# Substitutions in a minibinder against a DjlA domain protein

The starting design is a 65-residue minibinder whose two helices lie against a largely helical target, a co-chaperone DjlA N-terminal domain-containing protein from Alphaproteobacteria.

Starting design: MSDDERELRRLIIYAALQAALAGIGIRKAIRRGDPELIERIIEIARENFREMLRRFRERRRRRRR

Target: MSKNKSKENAVIEFLKNWVSSDNPHPHEQDDNLVEAVSALLLEAAMIDGQIDSAEIEQTKHAICSFFDISEAQATQTIQKLSEDAGHKHEFHSLTKQIRESCDYEERIYILSMLWQIVLADDEIDQLESNLMRRLSGLLFVSDVDSGKAKQQARTRLA

Co-folded model of the target and the binder:
């Protein structure tokens, strides 16, 4: 149940370095942050707890693009995470922490940034729709204000 | 907990939520064979993260003045 504090500390240190740096590429940064974010991407890609070689290649491509790292580094990260895979993301813990640290307007803003990802193509599938409704509920944001956040997201993407 | 620490923790949590949603969208793009959608999703997530970092830098700079 308790979180690994060393992983949280590594992510905090990475963000501190990113804030003070002009370089947006974390390639020279702490491998622990790359691993943590890559783990979240890989676990999300393994929604059903299954992954095949085509999905591994596309996930590797995504990691390379997101972090601007080499294919060798992405391969190493995927191998390490595949050995530890088996848990889905648990949004309840993350959204609870957002509710405790953010006021209502900030939660709407956060939701609008999440909507931008869902709106990346013109079609929202049922999984994405259900997830966004669940996230809105967990953030204590009304359906009306979630619709407002969605519209804010469309404006930003234009 | 300090204001800076609270803001950093919020950025980490937000990045985690963004990465999770990006992964779901990437799986959709993989099933469709749409590599351009993968790149679009990643760029949106990176741009959102940069915006949150910019807001954090701005607030930190104000507190130091």
């Amino acid at each position: 149940m308790s979180k690994n504090k060393s992983k949280e500390n590594a992510v905090i240190e990475f963000l501190k370095n990113w804030v003070s740096s002009d370089n947006p590429h974390p390639h020279e940064q702490d491998d622990n942050l790359v691993e943590a974010v890559s783990a979240l991407l890989l676990e999300a890609a393994m929604i059903d707890g299954q992954i095949d070689s085509a999905e591994i290649e596309q996930t590797k491509h995504a990691i390379c693009s997101f972090f601007d790292i080499s294919e060798a580094q992405a391969t190493q990260t995927i191998q390490k995470l595949s050995e530890d895979a088996g848990h889905k993301h648990e949004f309840h813990s993350l959204t609870k922490q957002i509710r405790e640290s953010c006021d209502y307007e900030e939660r709407i803003y956060i939701l609008s940034m999440l909507w931008q990802i869902v709106l990346a193509d013109d079609e929202i599938d049922q999984l994405e729709s259900n997830l966004m409704r669940r996230l809105s509920g967990l953030l204590f944001v009304s359906d009306v204000d979630s619709g407002k956040a969605k519209q804010q997201a469309r404006t930003r993407l234009a | 907990m300090s204001d800076d620490e609270r803001e950093l923790r919020r950025l980490i949590i937000y990045a985690a939520l963004q990465a999770a949603l990006a992964g779901i969208g990437i799986r959709k793009a993989i099933r469709r064979g749409d590599p351009e959608l993968i790149e679009r999703i990643i760029e949106i997530a990176r741009e959102n993260f940069r915006e949150m970092l910019r807001r954090f830098r701005e607030r930190r700079r104000r507190r130091r003045r």

On binder helix 1, I13, L17 and L21 meet a hydrophobic surface that includes target F91, L94 and L114, while binder K28 and R32 pair with acidic residues around target D121. Helix 2 rests against target F66, M113 and A120. All structures and binding outcomes here are computed, and none has been tested experimentally.

Each design is made from the incumbent, the best design so far, and only predicted improvements are carried forward. Residues belong to the binder unless marked as the target's.

## A19P

Does A19P make the binder stick better to the target?

Prediction: No, binding stays roughly where it was. In helix 1, alanine touches target L40 and L41, whereas proline keeps only the first, and the pose shifts. Proline usually strains a helix, but no net penalty appears.

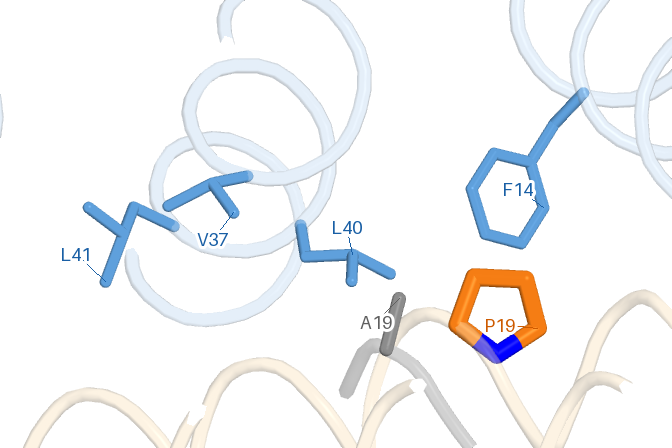
A19P near target L40 and L41, with the old side chain gray, the new one orange and target residues blue. Dashes in these pictures mark polar contacts in a single prediction; the text counts only contacts that most of the models share.

## L8K

Is L8K likely to strengthen binding?

Prediction: No, it is probably neutral. Leucine has no stable partner at this helix 1 site. Lysine reaches target I12, perhaps through its long hydrocarbon stem, while I24 loses target I47.

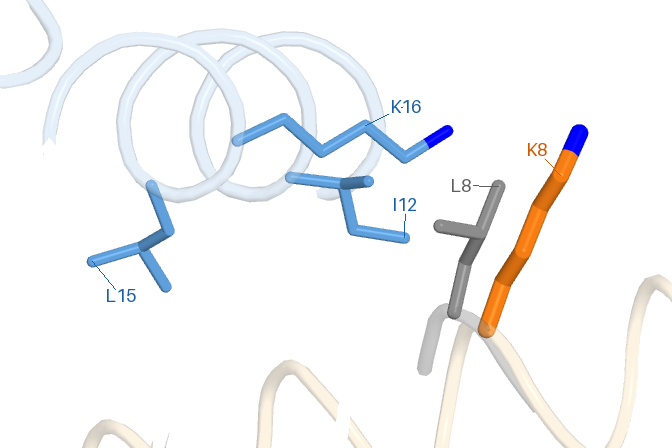
L8K beside target I12, L15 and K16.

## N48L and R59E

Is the N48L and R59E variant worse at binding than the incumbent?

Prediction: Yes, it is worse. In helix 2, L48 touches target M113, Q116 and I117 but cannot make asparagine's hydrogen bond to the target M113 backbone. R59E gives up a faint contact with target E106 and reverses the charge. Either substitution could be responsible.

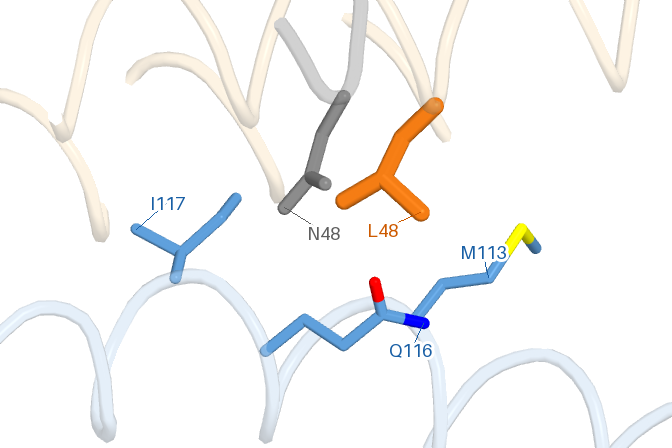
N48L with target M113, Q116 and I117.

## L8D and E51T

Suppose L8D and E51T are present. Does the design become a poorer binder?

Prediction: No, it is about as good as before. D8 reaches target I12 where leucine has no lasting contact, and E51T in helix 2 trades a brush with target Y109 for contact with target M113. Losses elsewhere may offset these gains.

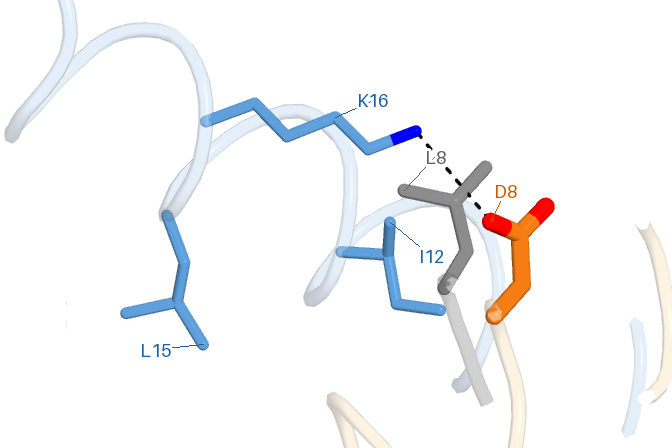
L8D near target I12, L15 and K16.

## I12L

How does I12L affect the thermodynamic favorability of binding?

Prediction: It is essentially unaffected. This helix 1 position keeps target L15 and exchanges target V11 for target I12, suggesting that either hydrophobic isomer suits the patch.

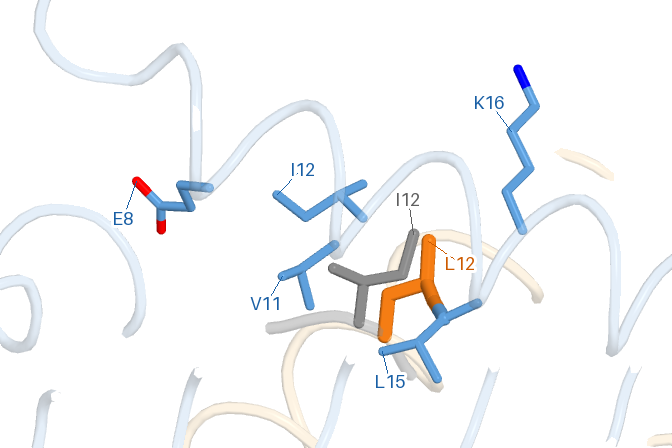
I12L facing target V11, I12 and L15.

## F49L

What is the expected affinity change for F49L?

Prediction: None to speak of. Phenylalanine lacks a consistent partner, whereas leucine meets target L15 and W18 from helix 2. The pose shifts and other hydrophobic contacts disappear, possibly canceling the benefit.

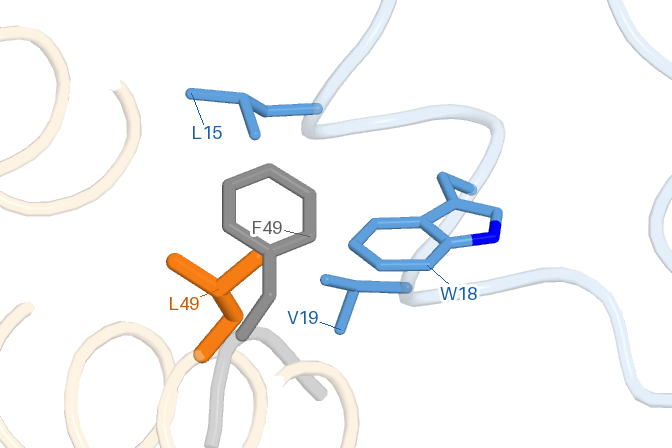
F49L beside target L15, W18 and V19.

## R10K

Does R10K help the binder hold the target more tightly?

Prediction: Yes, it improves binding. In helix 1, arginine contacts only target C102. Lysine keeps that contact, adds target S101 and forms a salt bridge with target E106. Both side chains are positive, so the shorter one probably places its charge better. R10K joins the incumbent.

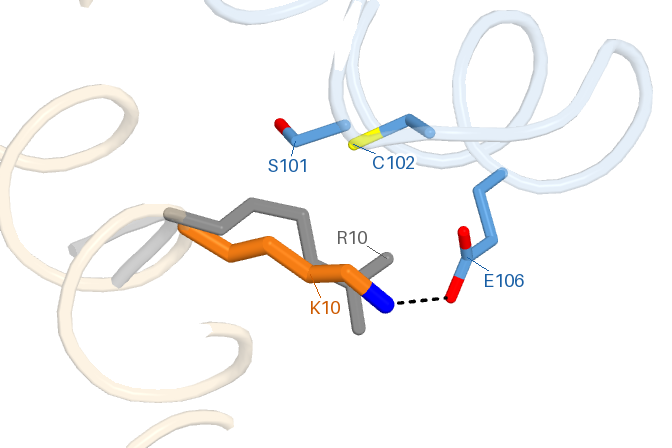
R10K with target S101, C102 and E106.

## L21V

Is L21V likely to strengthen binding?

Prediction: Yes, that is likely. From helix 1, valine retains target L114, I117 and L131 while giving up leucine's contacts with target M132 and L135. A smaller side chain may sit more comfortably in this hydrophobic pocket. L21V is carried forward with R10K.

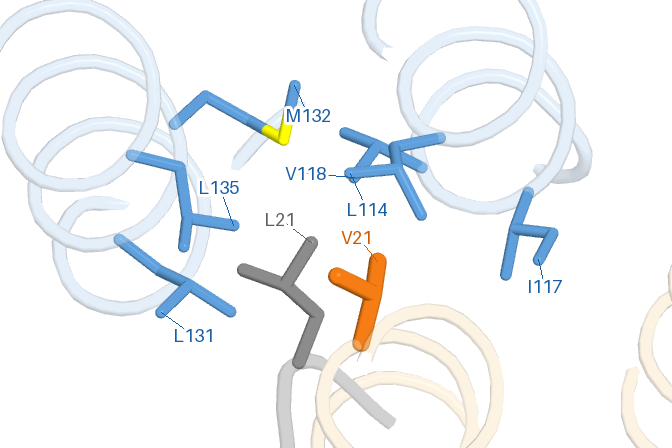
L21V among target L114, I117, L131, M132 and L135.

## V21F and N48M

Does the V21F and N48M variant bind worse than the incumbent?

Prediction: Yes, far worse. The binder cannot be placed reliably, so its new contacts are unknown. Phenylalanine may overcrowd valine's site at target L114, I117 and L131, and methionine cannot donate asparagine's hydrogen bond to target M113. Their effects cannot be separated.

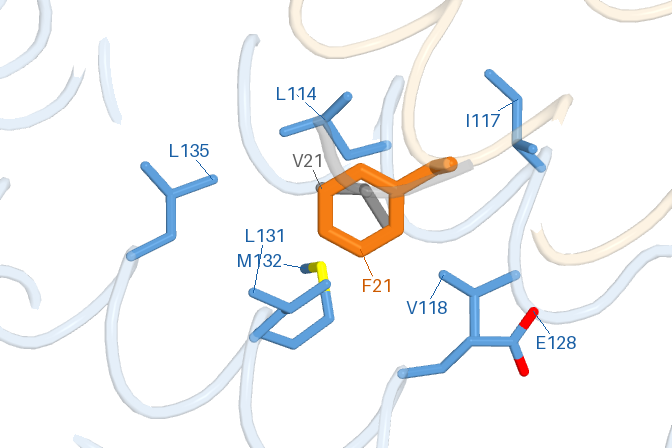
V21F with target L114, I117 and L131.

## G25A and R46D

Suppose G25A and R46D are introduced. Is the result a poorer binder?

Prediction: No, it is about as good. In helix 1, A25 grazes target E128, as glycine does, and also target I117. In helix 2, R46D removes a marginal contact with target F67. The pose shifts, but neither site appears to contribute much in this incumbent.

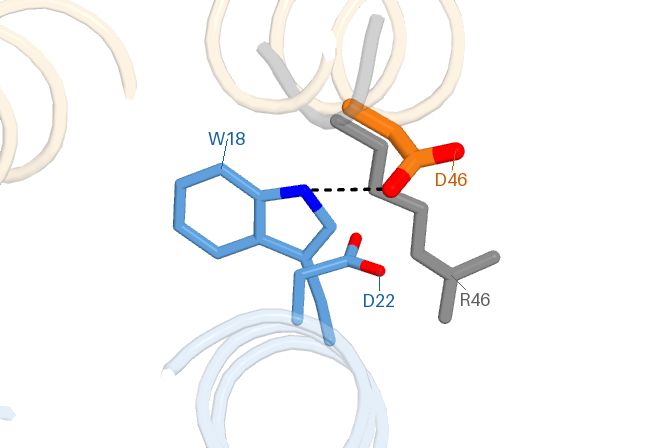
R46D with target W18 and D22, the old binder overlaid on the new pose.

## L8Q

What does L8Q do to the thermodynamic favorability of binding?

Prediction: It goes down. In the current incumbent, L8 lies against target K16 and V19, and glutamine holds neither. This may explain why lysine and aspartate are tolerated in the starting design, where leucine has no stable contact to lose.

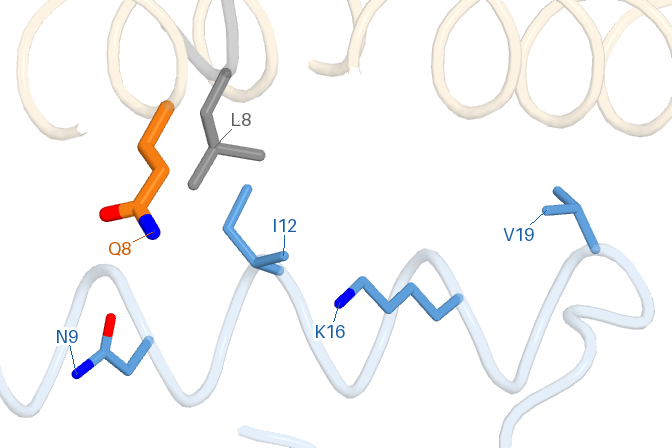
L8Q near target I12, K16 and V19.

## I24M

What affinity change is expected from I24M?

Prediction: None of note. Isoleucine and methionine both touch target L131 from helix 1, so the more flexible hydrophobic chain seems to do the same job.

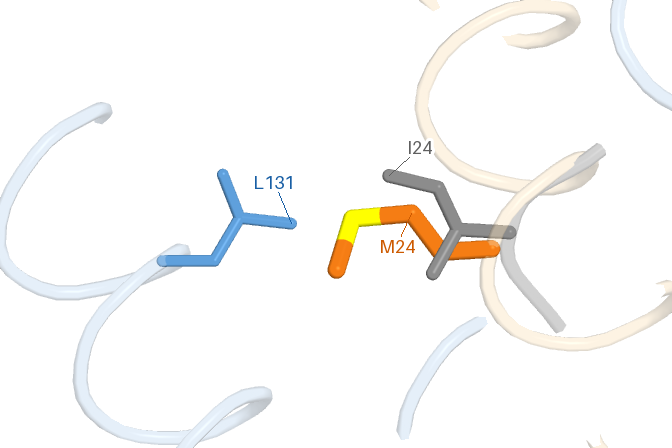
I24M beside target L131, with the old binder superimposed on the new pose.

## R27Y and I44F

Do R27Y and I44F make the binder stick better?

Prediction: No, they make binding worse. In helix 1, R27Y exchanges a hydrogen bond to the target A45 backbone for contact with target Q58. In helix 2, I44F keeps target Q116, A120 and L157 but loses target I117, and the pose shifts. The missing bond, the bulkier ring at 44, or both could be the cause.

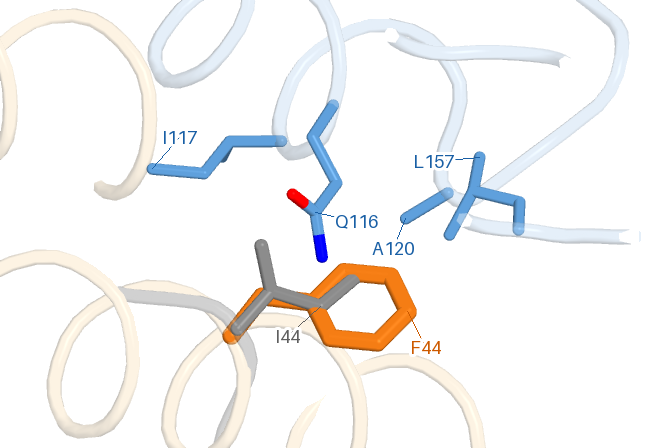
I44F with target Q116, I117, A120 and L157, the old binder overlaid on the new pose.

## I24A

Is I24A likely to tighten binding?

Prediction: No, it is probably neutral. Isoleucine rests on target L131, while alanine only skims target E128 and L131 in a shifted pose. Together with I24M, this suggests that size matters little here.

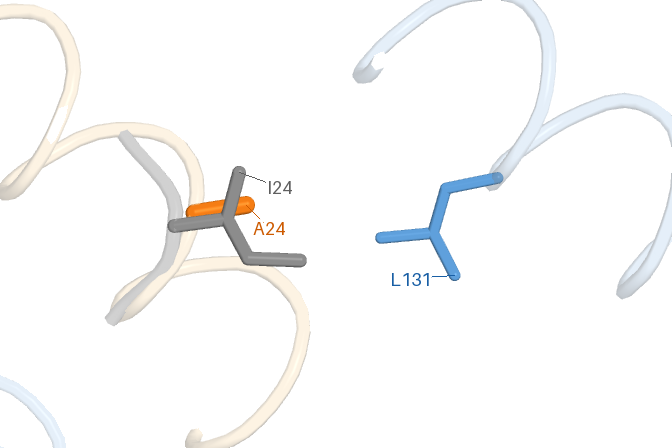
I24A beside target L131, with the old binder superimposed on the new pose.

## E39Y and I42F

Is the E39Y and I42F variant worse at binding than the incumbent?

Prediction: No, it is about equivalent. In helix 2, E39Y replaces a faint contact with target F66 by a hydrogen bond to target H25. I42F leaves target F67 for target W18, L33, A36, V37 and L40 as the pose shifts. The contacts do not explain why this broader packing brings no gain.

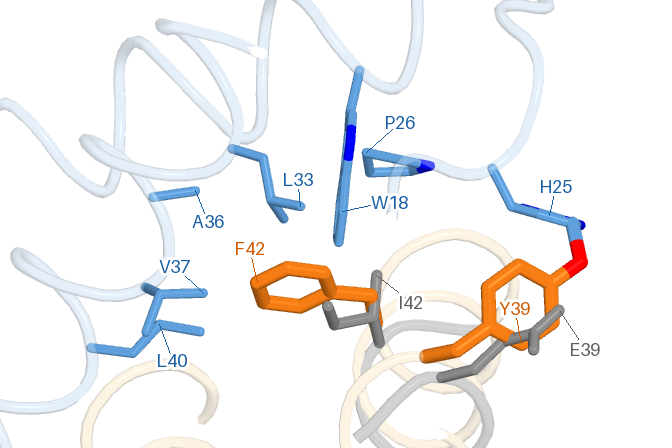
I42F and E39Y near target W18, H25, L33 and V37, the old binder overlaid on the new pose.

## Q18E and A20R

Suppose Q18E and A20R are present. Does the design become a poorer binder?

Prediction: No, a better one. In helix 1, R20 keeps alanine's contact with target F91, forms a salt bridge with target D48, and lies along target H89, hydrogen-bonding to its backbone. Q18E retains target I117 but loses target L114. Arginine's reach offers a plausible explanation, though neither substitution is tested alone. Both enter the incumbent.

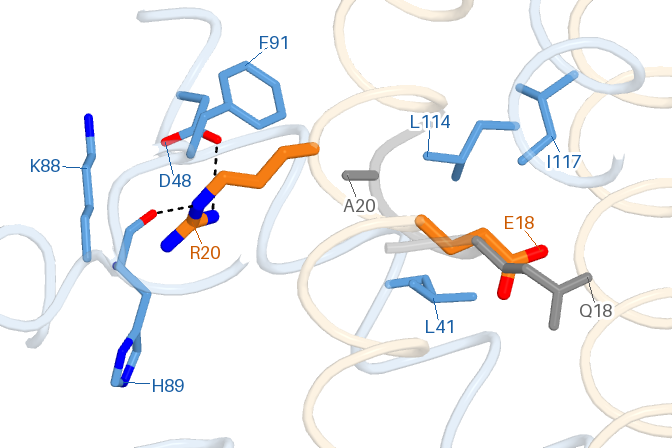
A20R and Q18E with target D48, H89, F91, L114 and I117.

## R32L

How is the thermodynamic favorability of binding affected by R32L?

Prediction: It hardly changes. This helix 1 position loses its salt bridge with target D121, which leucine merely brushes. K28 also pairs with that aspartate, perhaps making the bridge dispensable.

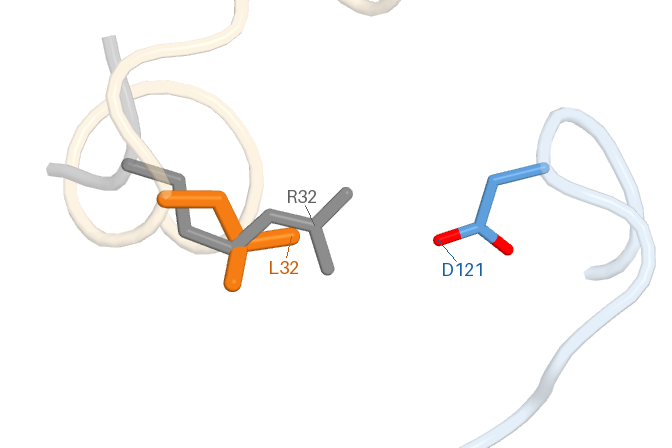
R32L next to target D121.

## I41V

What is the expected affinity change for I41V?

Prediction: Essentially none. Both side chains only graze target I117 and A120 from helix 2, so trimming one carbon probably removes little useful packing.

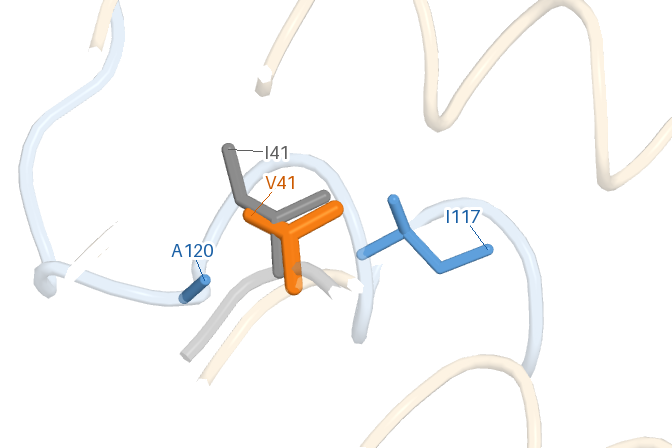
I41V near target I117 and A120.

## E43R

Does E43R give the binder a better grip on the target?

Prediction: No, binding stays about the same. Either residue leans on target F66 from helix 2, suggesting that this contact is indifferent to charge. Elsewhere, K28 gains a salt bridge with target D125 while R20 loses its bridge with target D48.

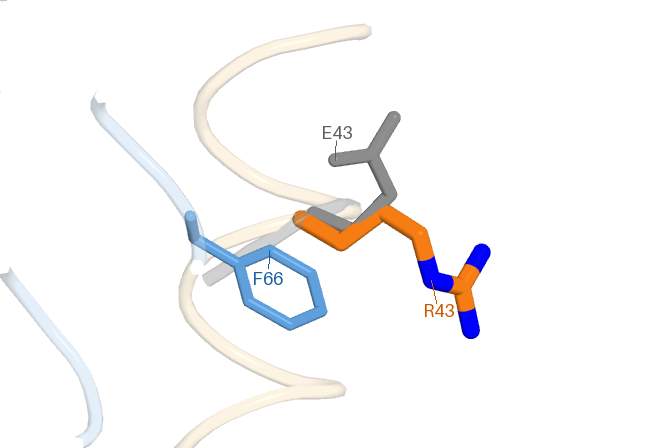
E43R beside target F66.

## What this target wants from a binder

The best design carries R10K, Q18E, A20R and L21V. It has a confidently modeled interface and is predicted to bind far better than the starting design.

Final design: MSDDERELRKLIIYAALEARVAGIGIRKAIRRGDPELIERIIEIARENFREMLRRFRERRRRRRR

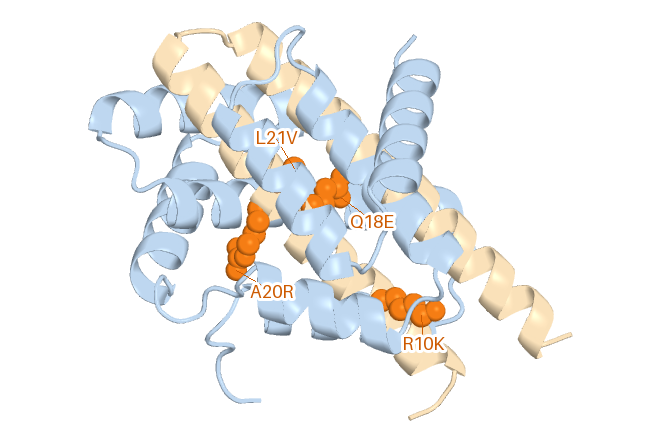
The final complex, with the target pale blue, the binder pale orange and side chains that differ from the start as orange spheres.

The predictions favor a hydrophobic face on helix 1, with I13, L17 and a compact V21 covering target F91, L94, I98, L114 and L131. Around it, they favor lysine at 10 to reach target E106, and the E18 and R20 pair, whose arginine extends to target D48 and H89. K28 pairs with target D121 and E128, although it is never varied, and neither are I13 and L17. On helix 2, the favored designs keep I44 against target I117 and A120, and N48 hydrogen-bonded to the target M113 backbone.

The predictions disfavor glutamine at 8 once leucine there engages the target. They also argue against N48L with R59E, R27Y with I44F, and especially V21F with N48M, although each warning applies to the pair. Positions 12, 24, 32, 41 and 43 tolerate the substitutions tried, and extra contacts alone do not ensure stronger predicted binding.